Designing a nanobody against a colicin D immunity protein domain

The target is the colicin D immunity protein domain-containing protein, or one domain of it: MSIDLINLAKSAAKKEITADDFETKFFEGWRLEGESGVLAKDSKNIADCLYVIFDLAERYTSHPDRESYELDERALRAELEKALKNHGFL

The starting nanobody, numbered sequentially rather than by an antibody scheme: EVQLVESGGGLVQPGGSLTLSCAASGFTFRLLMIAWYRQAPGKKRELVAFITSRGKTDYMDSVKGRFTISRDNAKNSVYLQMNSLRAEDTAVYYCAADDIRLREYSWGQGTLVTVSS

Structure prediction before any mutation:
Amino acid sequence: MSIDLINLAKSAAKKEITADDFETKFFEGWRLEGESGVLAKDSKNIADCLYVIFDLAERYTSHPDRESYELDERALRAELEKALKNHGFL
Amino acid sequence: EVQLVESGGGLVQPGGSLTLSCAASGFTFRLLMIAWYRQAPGKKRELVAFITSRGKTDYMDSVKGRFTISRDNAKNSVYLQMNSLRAEDTAVYYCAADDIRLREYSWGQGTLVTVSS
């Protein structure tokens, strides 16, 4: 369940899915896991990683006139890779 | 813990409009993502729309162009403006809050929307 969200982020970092597809599936998966109580049962390491990834997904935009805090696809992938490595998933 | 109170439901004719409100209390700045769900009798609960703390929104296909979700952080409230209502929109509408930091998911008690001629 929550490891599925980690694996989704890995796929995005590896360019196996688009950033738009990642964004859509990540929020959908998060809602389903929150609704079912799975997020509440994550280990601290998984929970901390997913908190970072949630922020990255929220800051992603496909629009070219983005604000300084927003991420394009290239920046999103780089930040996802960094978060995953920092928490031992890459 | 976030506590949620929905209001604004009622009886409306097809083509009409309603604004639903979801007032959050209990914690400042803990509403990271708010969603509206609905459940018609005998049906599964379905996502209608969501809005993130940074204002990113999305909608189910059947309500796009008719419904608008918005948030007012000063009032700790989220709104669902429903226009061009149809009989198929008849349901109990629930707001739900996902507190990402506390790992808590909270539900309101629901507000009934009936669209009938």

All structures and binding outcomes here are computed predictions, with no measurements behind them.

1. Under S53W/K56I/R101Y, predicted affinity for the target drops sharply from that of the starting nanobody, our first baseline. There, binder Ser53 hydrogen-bonds to target Glu58, while binder Lys56 forms a salt bridge with target Glu23 and hydrogen-bonds to the backbone of target Ala57 and Tyr60. Binder Arg101 has no steady partner. The variant cannot be placed reliably on the target. Isoleucine lacks lysine's charged tip, and tryptophan may be too bulky, but their effects cannot be separated. The baseline stays.

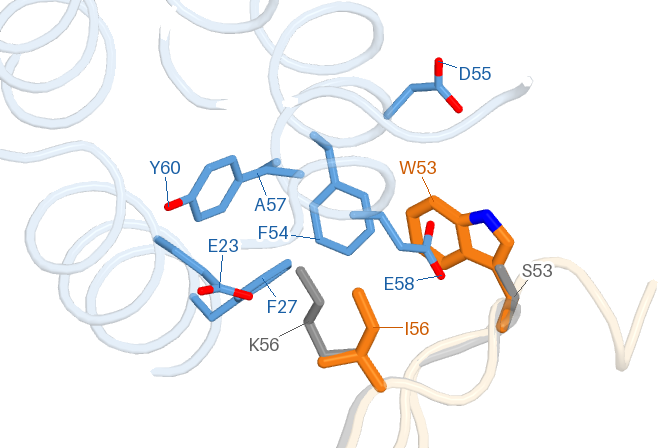
K56I and S53W laid onto the earlier pose near target Glu23, Phe27, Glu58 and Tyr60, with old side chains gray, new ones orange and target residues blue. These views use one predicted model apiece and draw its polar contacts as dashes; the text follows the consensus of the predictions, so the two can differ.

2. If D98L/I100R/L102I is tested, it is expected to come out behind the baseline. Binder Asp98 originally hydrogen-bonds to target Trp30, binder Ile100 rests against target Tyr51 and Phe54, and binder Leu102 makes no lasting contact. No dependable binding pose emerges, so we reason from chemistry: a leucine side chain cannot accept a hydrogen bond, and arginine brings charge to an aromatic patch. These replacements are dropped.

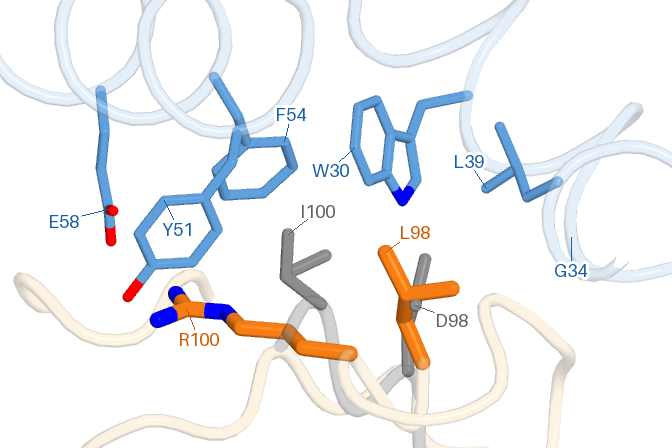
I100R and D98L laid onto the earlier pose, with target Trp30, Tyr51 and Phe54.

3. G55E/D98L/D99N gives a binder predicted to be looser than the baseline. Neither Gly55 nor Asp99 of the binder steadily touches the target, and the variant's placement is uncertain. Designs 2 and 3 share D98L, which suggests a cost to removing the hydrogen bond with target Trp30. Losing glycine's backbone freedom could also strain CDR2, the second binding loop. Nothing is carried forward.

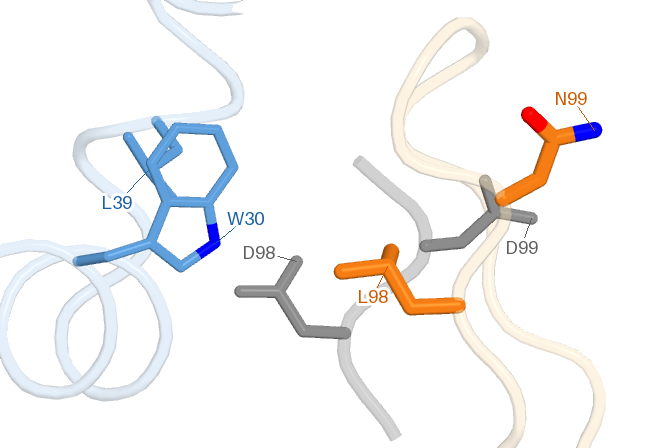
D98L and D99N beside target Trp30 and Leu39.

4. Upon R54Y/D98W, the complex is predicted to form far less readily. Binder Arg54 makes a salt bridge with target Asp55 and lies against target Glu58, Arg59 and Tyr69. Tyrosine would relieve the like-charge encounter with target Arg59, but also forfeit the salt bridge, while tryptophan puts a large ring in place of binder Asp98. Either could be costly, though the model offers no trustworthy pose to check. The baseline stands.

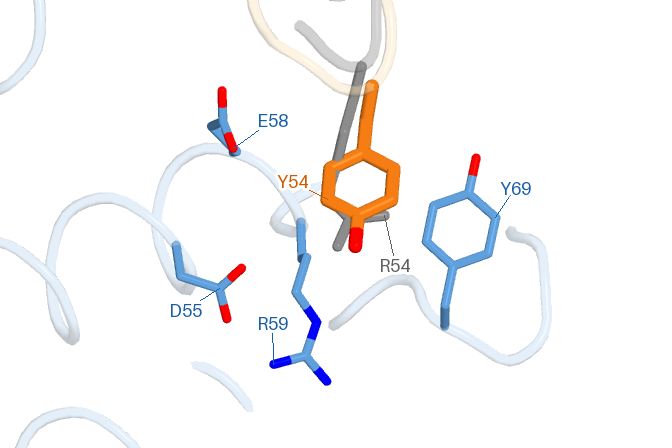
R54Y among target Asp55, Glu58, Arg59 and Tyr69.

5. Variant I34M/D58P/E104Q is predicted to be strongly affinity-enhancing. None of the original residues has a steady target contact, and of the new ones only binder Pro58 gains one, against target Phe27. Proline's nonpolar ring suits an aromatic neighbor and may stiffen the backbone. Elsewhere, binder Tyr37 gains a hydrogen bond to target Arg31, binder Arg103 settles against target Trp30 and Leu39, and binder Arg54 loses its contact with the like-charged target Arg59. Shedding negative charge may also help against this acidic target, so no single replacement earns the credit. All three enter the new baseline.

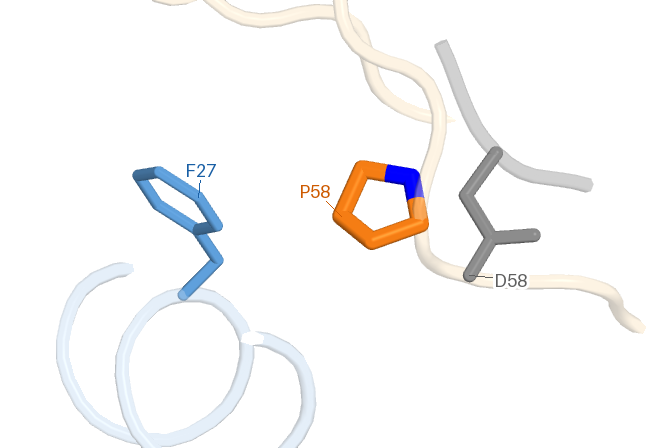
D58P next to target Phe27.

6. Under K56R/R103L, computed affinity falls steeply. In the new baseline, binder Arg103 lies along target Trp30, Leu39 and Ala47, forms a salt bridge with target Asp42 and hydrogen-bonds to the backbone of target Ala47. Leucine could supply only the nonpolar part of this. K56R preserves charge, but arginine's broader tip may fit poorly between target Glu23 and the nearby backbone. The variant has no well-defined pose and is set aside.

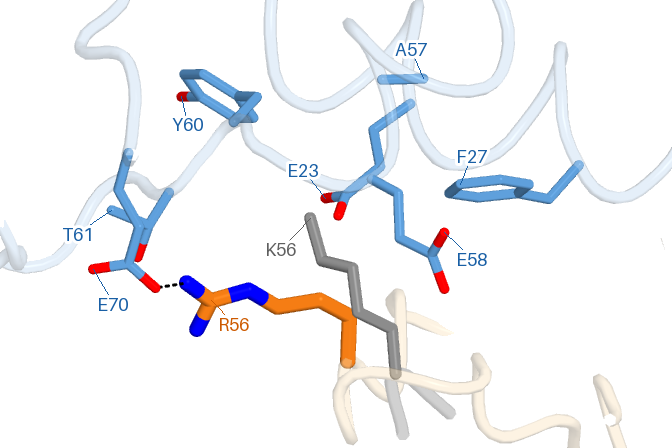
K56R with target Glu23, Ala57, Glu58 and Tyr60.

7. If L31F/P58D/D99N is tested, the prediction is that it falls far behind the baseline. Binder Leu31 only grazes target Tyr51, and binder Asp99 has no regular partner. P58D returns a carboxylate to the place where proline meets target Phe27. The result fits a useful role for that proline, but the accompanying replacements and an unresolved pose leave the cause open. The baseline keeps Pro58.

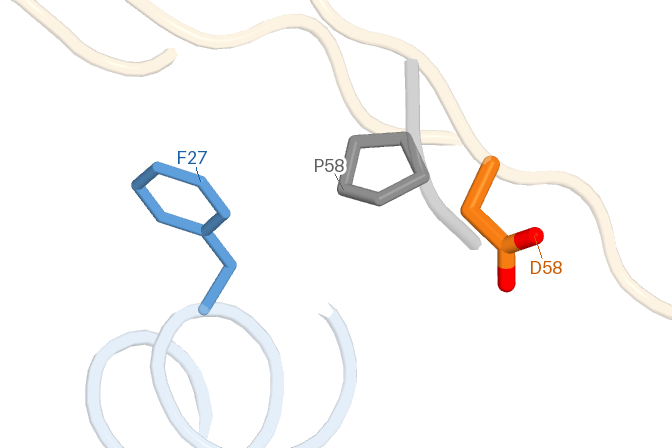
P58D laid onto the earlier pose beside target Phe27.

8. M33H/K56S yields a binder expected to be much looser than the baseline. Binder Met33, in CDR1, nestles among target Trp30, Arg31 and Phe54, where a flexible nonpolar chain plausibly fits better than histidine's rigid polar ring. Serine is uncharged and probably too short to reach target Glu23 as binder Lys56 does. The new contacts cannot be assigned with confidence, and neither replacement is kept.

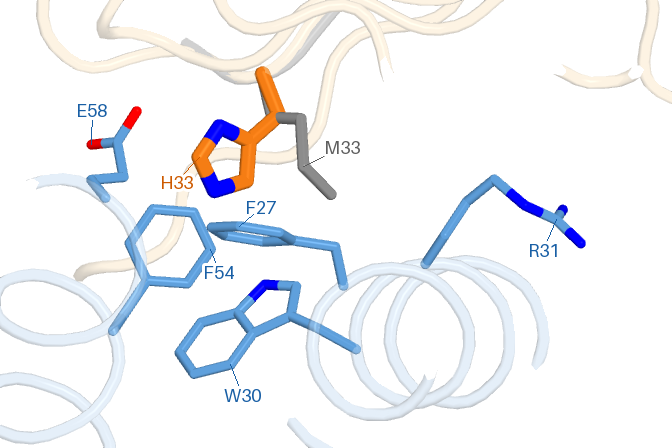
M33H laid onto the earlier pose among target Phe27, Trp30, Arg31 and Phe54.

9. Upon S53K/D98F/Y105A, the modelled complex forms much less readily. Binder Lys53 gains salt bridges to target Asp55 and Glu58. However, binder Phe98 touches target Gly34 in place of the hydrogen bond to target Trp30, and binder Ala105 loses the tyrosine's packing against target Gly34 and Glu35. Binder Met33 and Tyr37 also let go of target Arg31, and binder Arg103 leaves target Trp30. New salt bridges apparently cannot repay such widespread losses, and the baseline is unchanged.

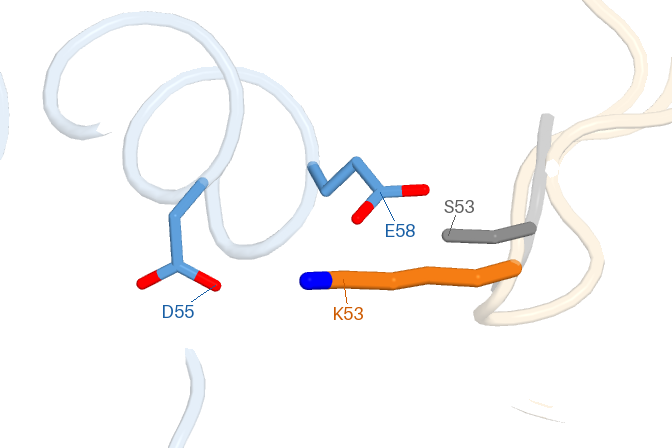
S53K with target Asp55 and Glu58.

10. Variant M33Y/F50K is computed to be strongly affinity-lowering. Binder Phe50 lies against target Phe27 and Arg31, and binder Met33 shares that arginine. Lysine would remove an aromatic surface and bring positive charge near target Arg31, while tyrosine may crowd the space methionine fills. These are inferences, since no convincing pose is found. The design is discarded.

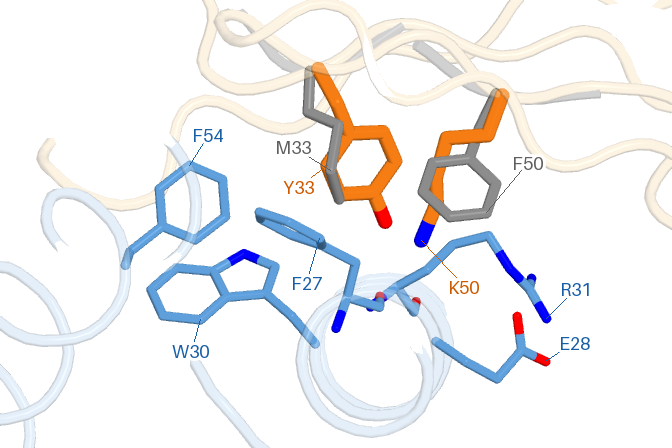
M33Y and F50K laid onto the earlier pose, with target Phe27, Trp30, Arg31 and Phe54.

11. Under M33Y/F50M/T52H, predicted affinity goes down by a wide margin. Binder Thr52 both touches target Phe27 and hydrogen-bonds to target Glu58, a compact dual role that histidine may be unable to copy. The variant again lacks a reliable pose. Binder position 50 stays nonpolar this time, so the shared M33Y becomes a suspect in designs 10 and 11, although neither isolates it. We retain the baseline.

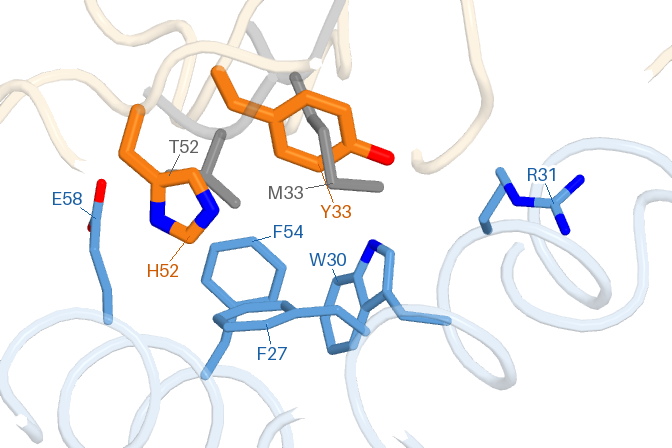
M33Y and T52H near target Phe27, Trp30, Phe54 and Glu58.

12. If D98V/R103I is tested, it is expected to trail far behind the baseline. Both replacements put branched hydrocarbons into CDR3. Valine cannot reproduce the hydrogen bond from binder Asp98 to target Trp30, and isoleucine cannot reproduce the salt bridge from binder Arg103 to target Asp42. The binding geometry is uncertain, but this region seems to need polar groups as well as packing. Neither replacement is adopted.

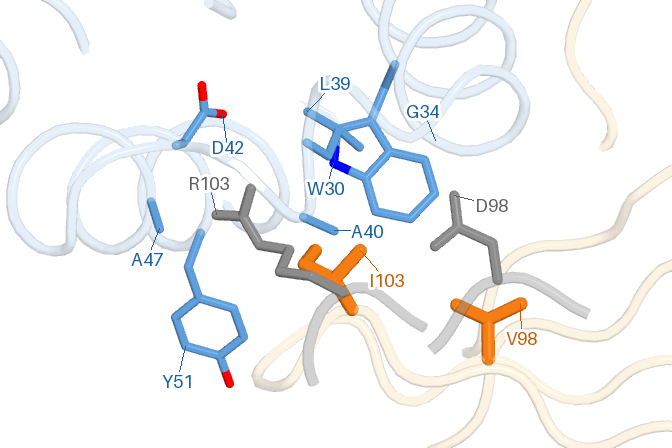
R103I and D98V with target Trp30, Leu39, Asp42 and Ala47.

13. R54W/Y59K/R103F makes a binder modelled as far looser than the baseline. Aromatic rings replace the binder arginines that pair with target Asp55 and Asp42. Binder Tyr59 leans on target Glu28, where lysine could in principle form a salt bridge, but no credible pose supports that idea. Losing the established charge pairs is a plausible explanation, and the baseline remains.

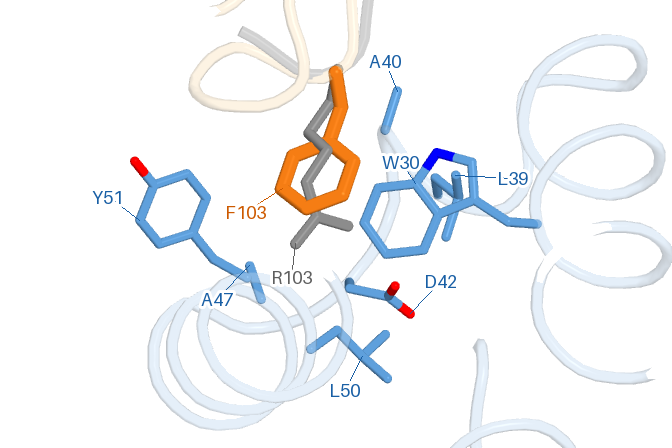
R103F among target Trp30, Leu39, Asp42 and Ala47.

14. Upon S53P/R101M, the complex is predicted to form more readily. Binder Ser53 hydrogen-bonds to target Glu58, whereas Pro53 gives up that bonding and sits against target Phe54 and Glu58. Binder Met101 touches target Tyr51, as Arg101 does in the baseline. Proline may add packing and steady the loop without the bulk of the tryptophan or lysine tried earlier, and methionine may offer the tyrosine a partner that is easier to bury. The gain belongs to the pair, and both join the baseline.

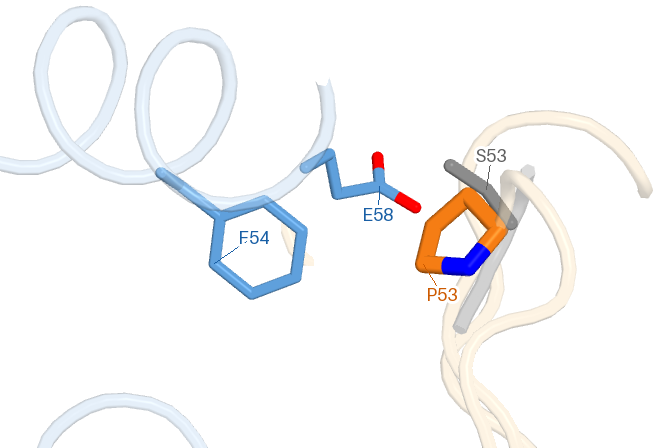
S53P beside target Phe54 and Glu58.

15. Variant I100S/Y105N is predicted to be severely affinity-lowering. Binder Ile100 fits against target Trp30, Tyr51 and Phe54. Serine still touches target Trp30 and makes hydrogen bonds to it and to target Tyr51, but loses the other aromatic packing. Binder Asn105 similarly trades packing against target Gly34 and Glu35 for a hydrogen bond to that glycine's backbone. Binder Phe50 and Arg103 also lose touch with target Arg31 and Trp30, respectively. Hydrogen bonds, which compete with water, seem a poor substitute for buried surface here. The design is not kept.

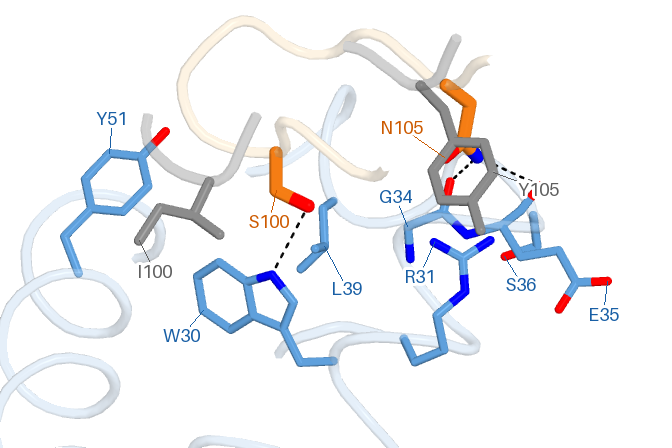
I100S and Y105N with target Trp30, Gly34, Glu35 and Tyr51.

16. Under K56Y/I100L, modelled affinity drops greatly. Tyrosine cannot maintain the salt bridge between binder Lys56 and target Glu23. Leucine is about as nonpolar as binder Ile100, but branches differently and may fit the target's aromatic patch less well. No firm pose distinguishes these effects, although every design that replaces Lys56 has fared badly. The baseline holds.

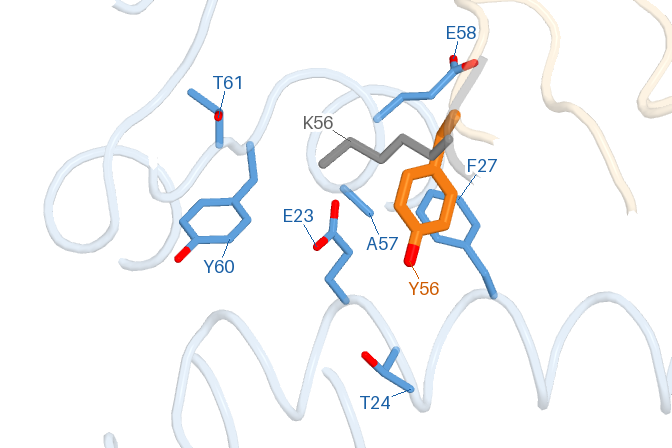
K56Y near target Glu23, Phe27, Glu58 and Tyr60.

17. If R103W/Y105K is tested, it is predicted to finish far behind the baseline. Binder Trp103 preserves the arginine's packing against target Trp30, Leu39, Ala40 and Ala47, but loses the salt bridge to target Asp42 and the hydrogen bonds to the target backbone. Binder Lys105 still touches target Glu35, yet brings its charge close to target Arg31. Packing also lapses between binder Lys56 and target Glu23, and between binder Ile100 and target Tyr51. Lost polar bonds and new repulsion may both contribute, and the replacements are dropped.

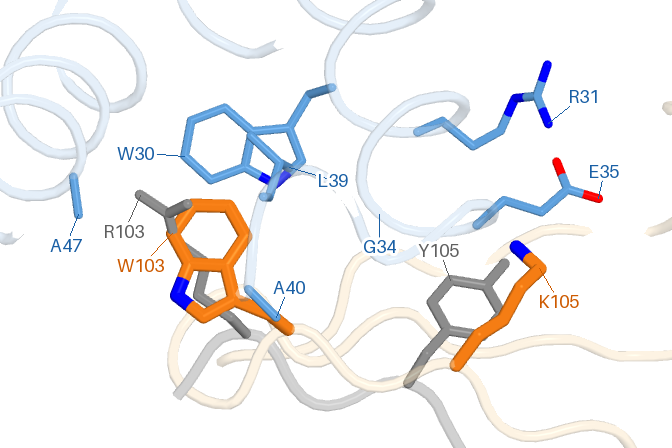
R103W and Y105K with target Trp30, Arg31, Glu35, Leu39 and Ala47.

The best overall is design 14, which carries I34M/S53P/D58P/R101M/E104Q. Its interface is modelled with confidence, and it is predicted to bind far better than the starting nanobody.

Its sequence is: EVQLVESGGGLVQPGGSLTLSCAASGFTFRLLMMAWYRQAPGKKRELVAFITPRGKTPYMDSVKGRFTISRDNAKNSVYLQMNSLRAEDTAVYYCAADDIMLRQYSWGQGTLVTVSS

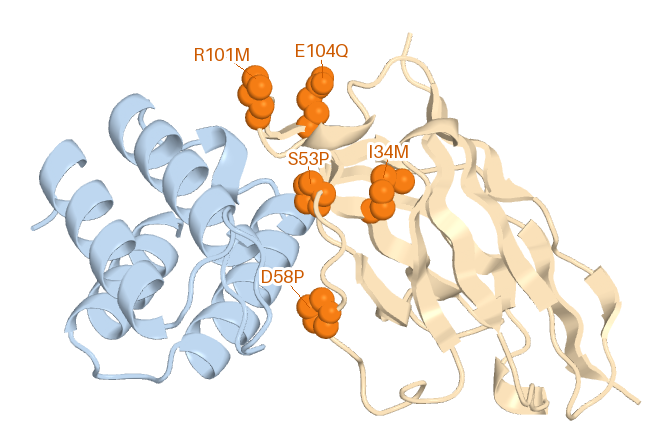
The whole final complex, with the target pale blue, the binder pale orange and the side chains that differ from the start as orange spheres.

What does this target want from a binder? The predictions favor closely fitted, mostly nonpolar side chains over the target's helical face of Phe27, Trp30, Arg31, Tyr51 and Phe54. On the binder, that means flexible Met33 and Met101, aromatic Phe50, compact Pro53 and branched Ile100, with Tyr105 covering target Gly34 and Glu35. The binder's framework contributes too, as Tyr37 hydrogen-bonds to target Arg31 and Glu35 and binder Leu47 rests on that arginine. Binder Met34, Pro58 and Gln104 are favored as a group, although none is a steady contact in the final complex.

Around this core, the predictions favor long, positive side chains matched to particular acids: binder Arg54 with target Asp55, binder Lys56 with target Glu23, and binder Arg103 with target Asp42. They also favor keeping the small polar binder residues Thr52, which bonds to target Glu58, and Asp98, which bonds to target Trp30 in earlier baselines.

They disfavor exchanging those charged residues for hydrophobic ones, placing rings at binder position 33, shrinking binder positions 100 and 105, and bringing positive charge near target Arg31. Because every design combines replacements, each of these preferences is an inference from the overall pattern.